Engineer: How does a binder grip a surface that mixes charged and polar side chains with aromatic rings? It has to bury greasy patches without stranding groups that need water or a partner. Our target is a CsbD-like domain-containing protein from Sandaracinus amylolyticus.

The target sequence is MTWDDIAARWRQLKGQVKTEFGKLDDDTFDAIGGDRERLVAALEEKYGYPKEHAVQRVDSWVSRLDLRSRPASATATT

The starting minibinder is SVKPMIRMLFKIGYTIVKKIAKEIEEYLEKKLGKEEAEIIAKKIEDPMLLAMEKIIERIEERLERRERRRKGRNN

This is the structural model for those sequences.
């Protein structure tokens, strides 16, 4: 899943983002707008992560996201 | 108050985990070759980083609870 795909689906991913990164409030979620660098910066601010770790955390989440965001099976899973 | 300490702990922990993962990768290069060593080292590194996150979150929770107790006791 690319960051272009994530940006296009950002509003649809809100529940998954809030589950993964529970310290992100609605205003922060909206400000990110599906931008990788803004998500990284939000983790640095809200979690206190060093930049390098925030980057790895975001990339790890995107890797798992492909399993949850599959169009054909998304409606069948909770 | 607690957040600067948490940032320092993350910085130290991240450095330690990266150093450990590199040492494992170098050891495995001697036995398995470079490509296989990198794959295995990354598979070990990722759980270590997650464990670090959980440990530091627990420390943050304990420090925040101590902060509440100190303030409640002083008043």
């Amino acid at each position: 899943m690319t960051w272009d795909d994530i940006a296009a689906r950002w509003r649809q991913l809100k529940g998954q983002v809030k589950t993964e990164f529970g310290k992100l409030d609605d205003d922060t979620f909206d400000a990110i707008g599906g931008d990788r660098e803004r998500l990284v910066a939000a983790l640095e601010e809200k979690y206190g992560y060093p930049k390098e770790h925030a980057v790895q955390r975001v990339d790890s989440w995107v890797s798992r996201l492909d399993l949850r965001s599959r169009p054909a099976s998304a409606t069948a899973t909770t | 108050s607690v957040k600067p300490m948490i940032r320092m702990l993350f910085k130290i922990g991240y450095t330690i985990v990266k150093k450990i993962a590199k040492e494992i990768e170098e050891y495995l290069e001697k036995k398995l070759g470079k490509e296989e060593a990198e794959i295995i080292a990354k598979k070990i590194e990722d759980p270590m980083l997650l464990a670090m996150e959980k440990i530091i979150e627990r420390i943050e929770e304990r420090l925040e609870r101590r902060e509440r107790r100190r303030k409640g006791r002083n008043n």

Analyst: That design has no reliable docked position. Every structure and outcome we discuss comes from computer prediction, not measurement.

Engineer: Round one makes three swaps in the binder's first helix: F10Y, Y14W and I20L.

Analyst: The result ranks far better and becomes the working design. Y10 rests against target Y49 and H53. W14 covers target P50, E52, H53 and Q56, hydrogen-bonding to E52, while L20 has no lasting contact. The aromatics plausibly anchor the helix, since both offer a broad face with a polar group, but no swap is isolated.

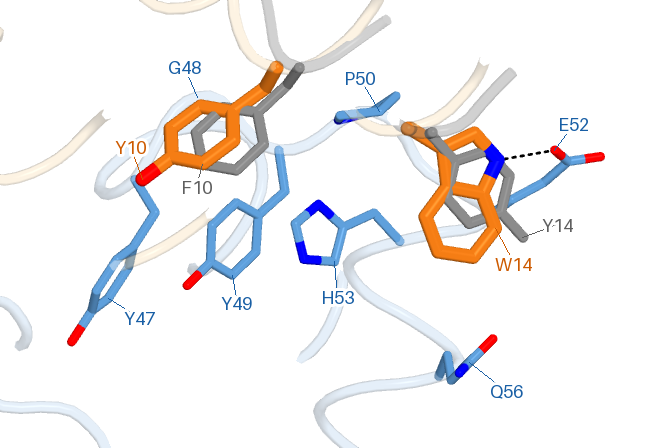
Y14W and F10Y near target Y49, P50, E52, H53 and Q56, with old side chains gray, new ones orange and target residues blue. Here and below, any dashes link polar atoms that lie close in one sampled model; some don't hold up in repeat predictions, and the text doesn't count them.

Engineer: What about I6V, plus E45L and L49M in the second helix? Binder I6 grazes target Y47, E45 hydrogen-bonds to target Q56, and L49 leans on Q56.

Analyst: That scores far below the working design, with no dependable pose. Any of the three could contribute.

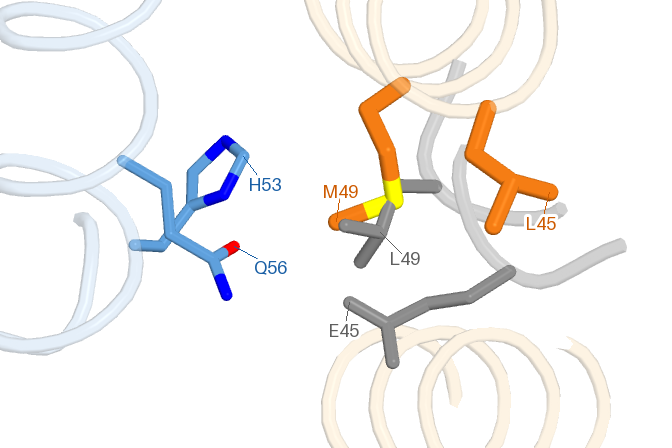
L49M and E45L beside target H53 and Q56.

Engineer: Next come K11Q and D46E. Binder K11 lies against target P50, and D46 brushes target Q56.

Analyst: The pair ranks worse. Q11 only skims P50, and E46 just reaches target S60. Lysine's long hydrocarbon stem may cover the proline ring better than glutamine does.

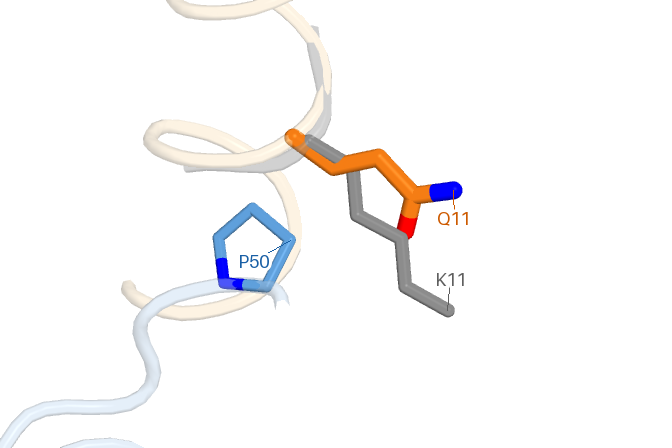
K11Q beside target P50.

Engineer: And E45L with L49M alone, replacing those two partners of target Q56?

Analyst: This is computed to be strongly unfavorable, and the docking is again uncertain. The pair is enough to unsettle this particular design without I6V.

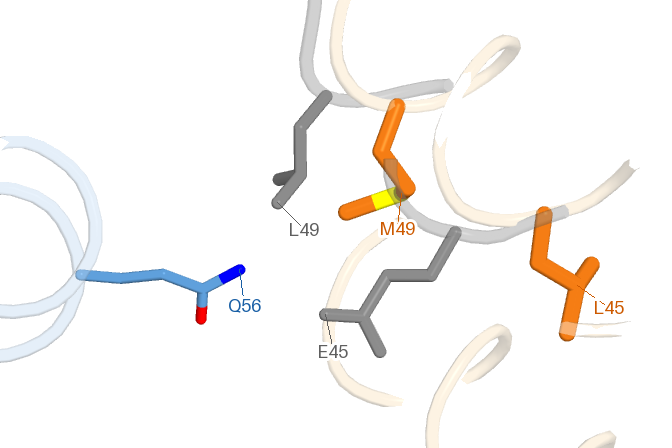
L49M and E45L near target Q56, overlaid on the earlier pose.

Engineer: Try P47A, L49M and L50E. Of those binder residues, only L49 has a steady partner, target Q56.

Analyst: They are predicted to be tolerated, ranking about level, so the working design stays. M49 settles against target H53, while A47 and E50 make no stable contact. Methionine evidently can fit, which casts suspicion on E45L or the pairing in the previous round.

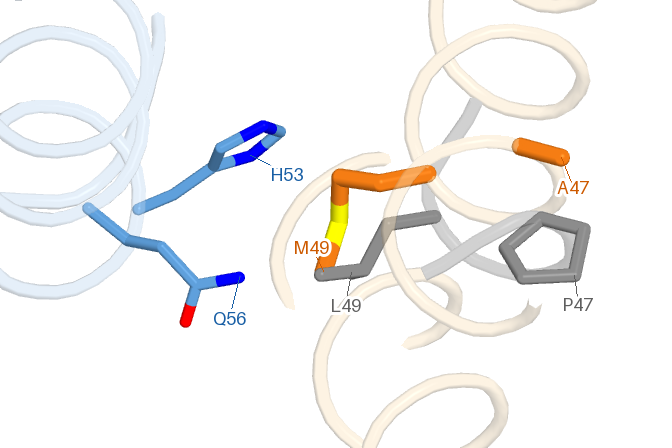
L49M and P47A with target H53 and Q56.

Engineer: Now Y10R, W14Y and K71R. The binder's two aromatics cover the patch from target Y49 to Q56, and K71 has no regular partner.

Analyst: The variant ranks far worse and finds no convincing placement. Removing one ring and shrinking the other probably leaves too little flat surface against the target.

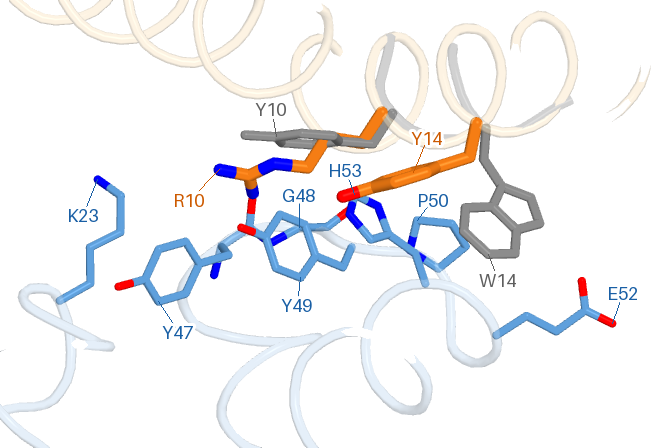
W14Y and Y10R near target Y49, P50, E52 and H53, overlaid on the earlier pose.

Engineer: What of R7K, Y10K and L49I? Binder R7 hydrogen-bonds to the backbone of target E44 and E45 and lies on G48. Y10 meets target Y49 and H53, and L49 meets Q56.

Analyst: These are predicted to be severely damaging, leaving no trustworthy pose. Lysine lacks both arginine's forked hydrogen-bonding head and tyrosine's ring, and either loss could matter.

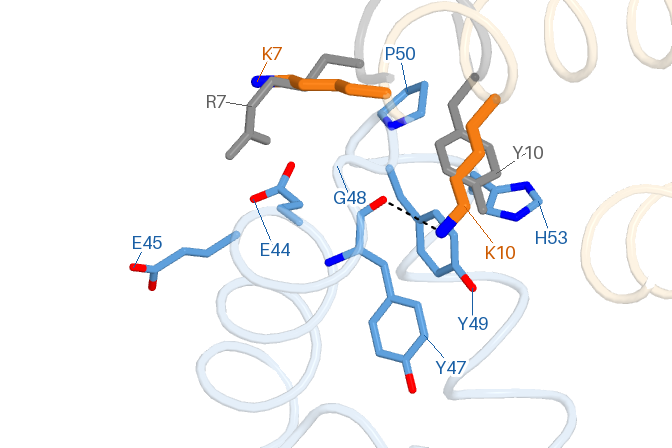
Y10K and R7K near target E44, E45, G48, Y49 and H53.

Engineer: Suppose L49I comes with E53R and E57K. Besides the contact at 49, binder E53 packs and hydrogen-bonds with target H53 and forms a salt bridge with R57. Binder E57 grazes target Y47 and Y49.

Analyst: It scores far below the working design, and its placement is unresolved. Putting arginine opposite target R57 would likely turn attraction into repulsion.

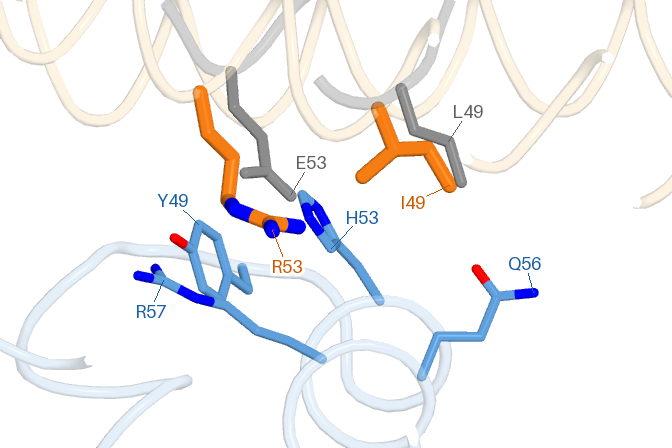
E53R and L49I near target Y49, H53, Q56 and R57.

Engineer: How do K18H, D46E and L49Y fare? Binder K18 and D46 brush target Q56, and L49 presses against it.

Analyst: Far worse in the ranking, with no settled pose. Tyrosine may be too bulky at 49, though D46E also appeared in an earlier setback.

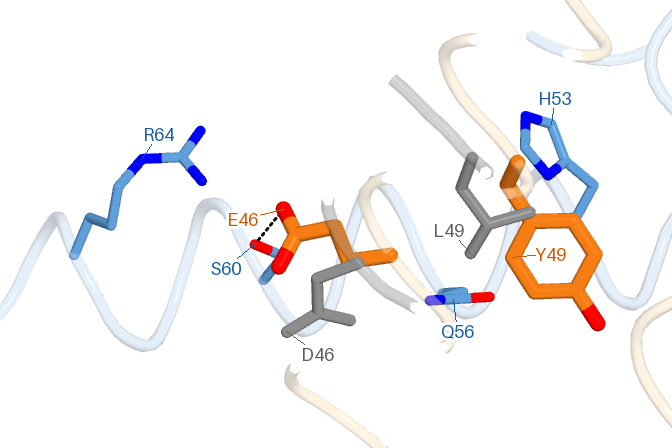
L49Y and D46E near target H53, Q56, S60 and R64.

Engineer: Consider K3R with L49I. Binder K3 hydrogen-bonds to the backbone of target K46, and L49 still sits on Q56.

Analyst: This is computed to be favorable, and both swaps join the working design. R3 bonds to the backbone of target E45 instead. I49 only skims H53 and Q56, and binder M52 loosens against H53. Arginine may reach the backbone more effectively, but these contacts don't clearly explain the gain.

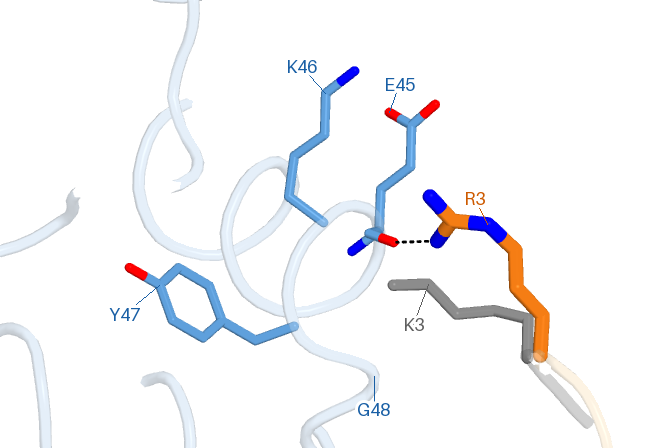
K3R near target E45, K46, Y47 and G48.

Engineer: Next are W14T, I49N and E53W. Binder W14 spans target P50, E52, H53 and Q56, I49 grazes the last two, and E53 bonds to H53.

Analyst: The set ranks far worse, without a credible docking. Threonine probably cannot replace tryptophan's broad face, and the acid at 53 disappears too.

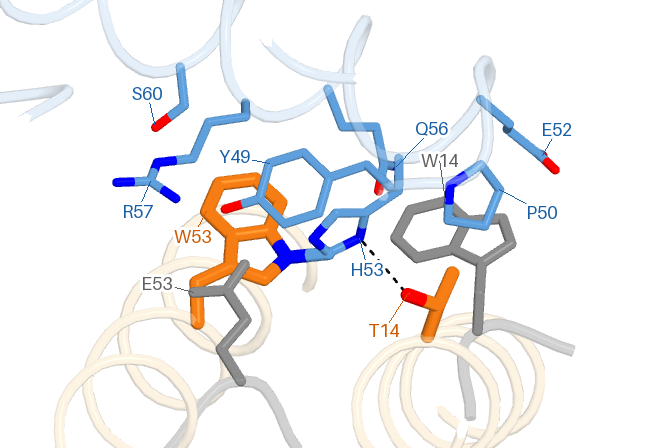
E53W and W14T near target P50, E52, H53, Q56 and R57.

Engineer: And M52V with E60K? Binder M52 lightly touches target H53, and E60 forms a salt bridge with target K23.

Analyst: The prediction is heavily unfavorable, with no reliable pose. Lysine facing lysine is a plausible cause, although valine is also shorter than methionine and less suited to a helix.

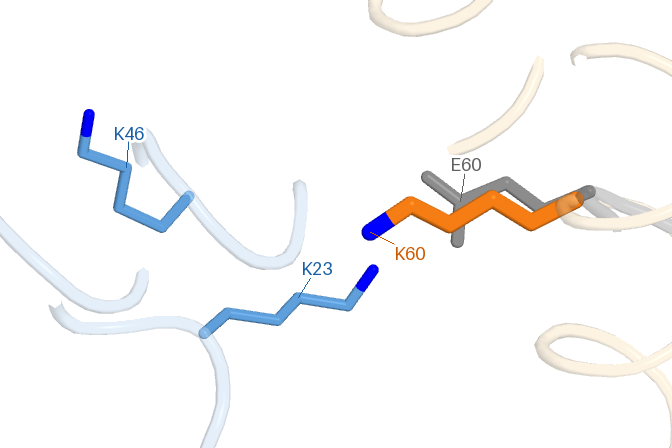
E60K near target K23 and K46, overlaid on the earlier pose.

Engineer: What about E45Q and E53Q? These binder glutamates hydrogen-bond to target Q56 and H53, respectively.

Analyst: The variant scores far below the working design and has no clear placement. Glutamine keeps the size but drops the charge, which may matter at 53, near target H53 and R57.

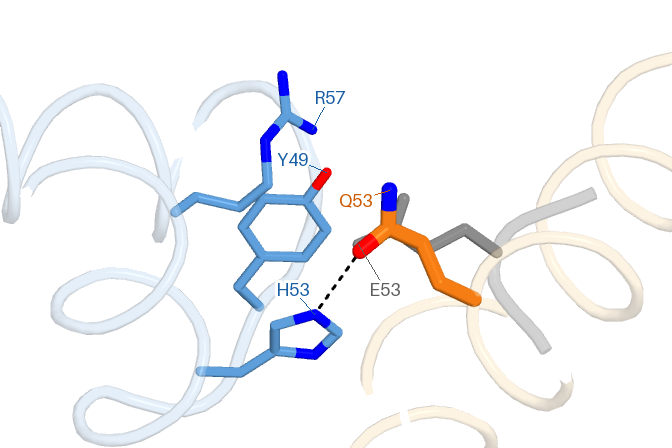
E53Q near target Y49, H53 and R57.

Engineer: Take Y10R, K18R and E53P. Binder Y10 now contacts target G48, Y49 and H53, K18 brushes Q56, and E53 bonds to H53.

Analyst: They are predicted to be very damaging, and no firm pose emerges. Two partners of target H53 change at once, and proline may also distort the second helix.

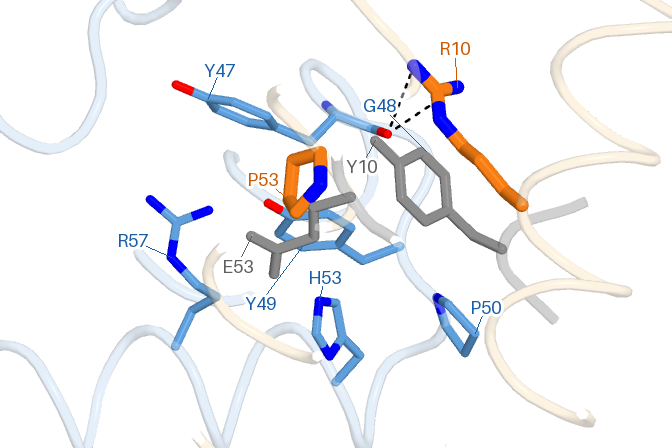
Y10R and E53P near target G48, Y49, H53 and R57.

Engineer: Now E38K, E45L and I49M. Binder E38 has no steady contact, E45 hydrogen-bonds to target Q56, and I49 grazes H53 and Q56.

Analyst: This ranks far better and becomes the working design. L45 packs against target Q56, and M49 stretches across H53, Q56 and R57. Binder D46 gains hydrogen bonds to Q56 and S60, and L50 meets R57, suggesting that the second helix seats more closely. K38 has no lasting contact. The same leucine and methionine scored poorly in round four, and only K3R and E38K distinguish this variant from that one. Their value appears to depend on that context, for reasons the contacts don't reveal.

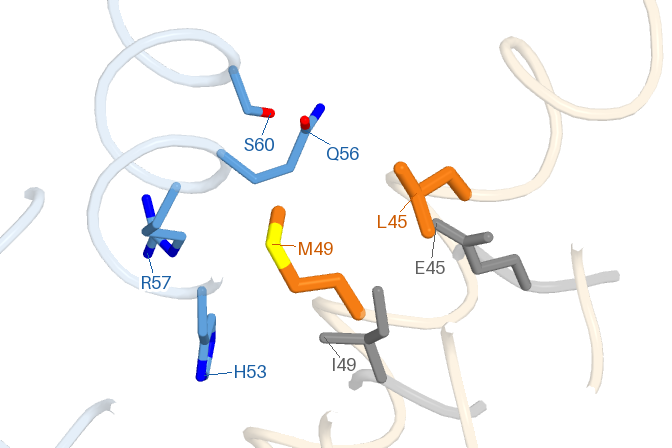
I49M and E45L near target H53, Q56, R57 and S60.

Engineer: What happens with Y10I and K11V? Binder Y10 rests on target Y49 and H53, while K11 skims P50.

Analyst: The ranking is far worse, and the pose becomes uncertain. A greasy side chain may not substitute for the ring, and two neighboring beta-branched residues could weaken the helix.

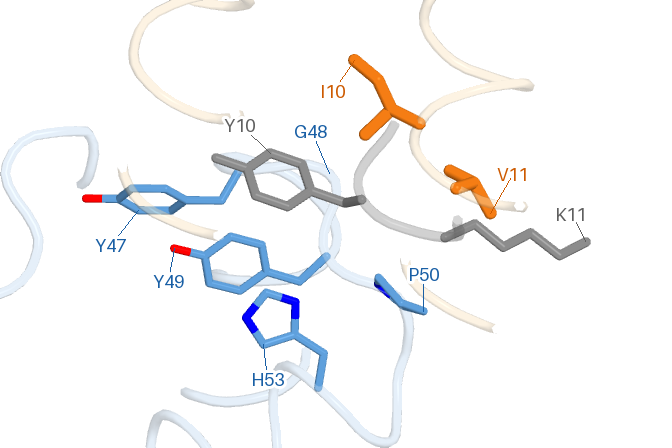
Y10I and K11V near target Y49, P50 and H53, overlaid on the earlier pose.

Engineer: And Y10L with D46Q? Binder Y10 has those same partners, and D46 hydrogen-bonds to target Q56 and S60, packing on the latter.

Analyst: That is computed to be strongly unfavorable, with no dependable docking. Leucine suits helices, so the missing ring is again a suspect, but the longer, neutral glutamine could also disrupt the bonds at 46.

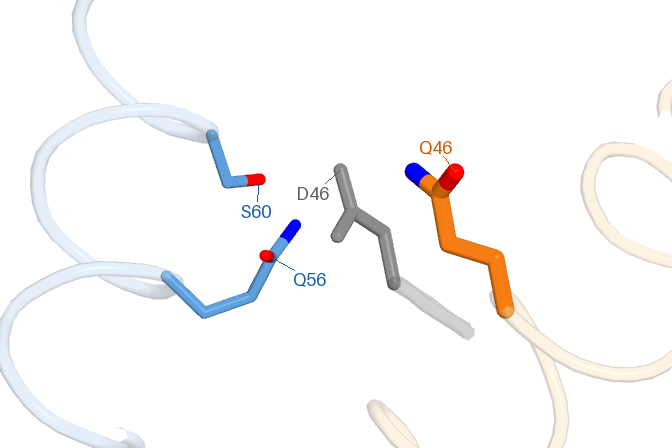
D46Q near target Q56 and S60, overlaid on the earlier pose.

Engineer: Consider L45D, L50I and E53A. Binder L45 packs on target Q56 and L50 on R57. E53 hydrogen-bonds to target Y49 and H53 and pairs with R57.

Analyst: It scores far below the working design, though it still docks. D45 hydrogen-bonds to Q56, I50 merely brushes R57, S60 and R64, and A53 grazes its old partners. Binder Y10 gains contact with target Y47 and W14 gains a bond to Q56, but W14 loses its packing on P50 and Q56, and R7 loses its bond to E44. The new contacts apparently cannot repay the lost packing and salt bridge.

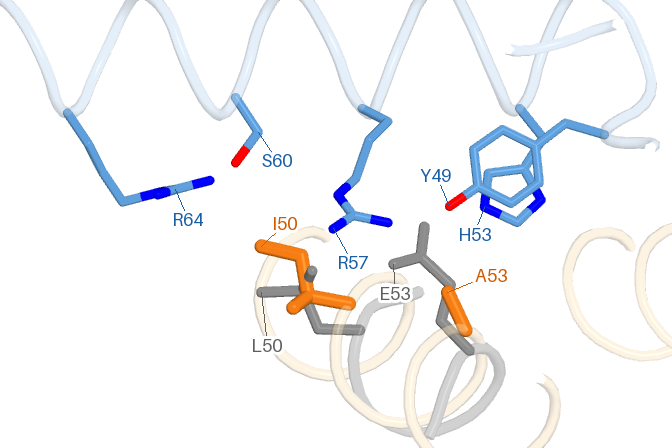
E53A and L50I near target Y49, H53, R57, S60 and R64.

Engineer: Which design comes out best overall?

Analyst: The one from round fifteen, carrying K3R, F10Y, Y14W, I20L, E38K, E45L and L49M relative to the start. It ranks far better than the start, with a confidently predicted interface.

Its sequence is SVRPMIRMLYKIGWTIVKKLAKEIEEYLEKKLGKEEAKIIAKKILDPMMLAMEKIIERIEERLERRERRRKGRNN

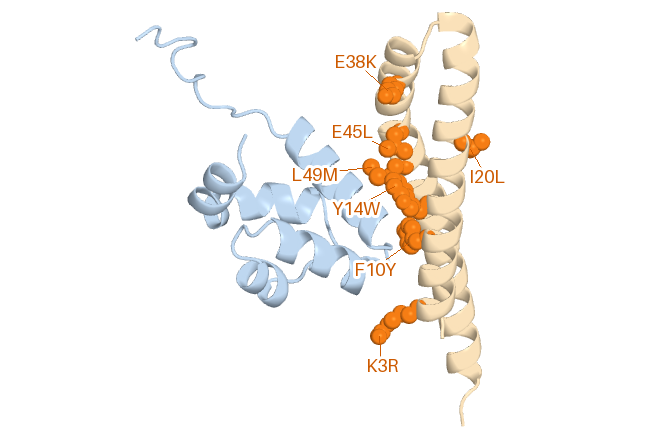
The final complex, with the target pale blue, the binder pale orange and side chains that differ from the start as orange spheres.

Engineer: So what does this target want from a binder?

Analyst: On the first helix, the predictions favor tyrosine at 10 and tryptophan at 14, covering target Y49, P50, H53 and their neighbors. Arginine at 7 holds the backbone of target E44 and E45, and lysine at 18 pairs with E52.

On the second helix, they favor hydrophobic side chains at 45, 49, 50 and 52 over target H53, Q56 and R57, although leucine at 45 works only in the right context. Acids complete the interface, with binder D46 bonding to target Q56 and S60, E53 to Y49, H53 and R57, and E60 to K23.

The predictions argue against removing the aromatic rings, neutralizing the acid at 53, or placing positive charges opposite target R57 and K23. Because the swaps came in groups, each of these preferences remains an inference.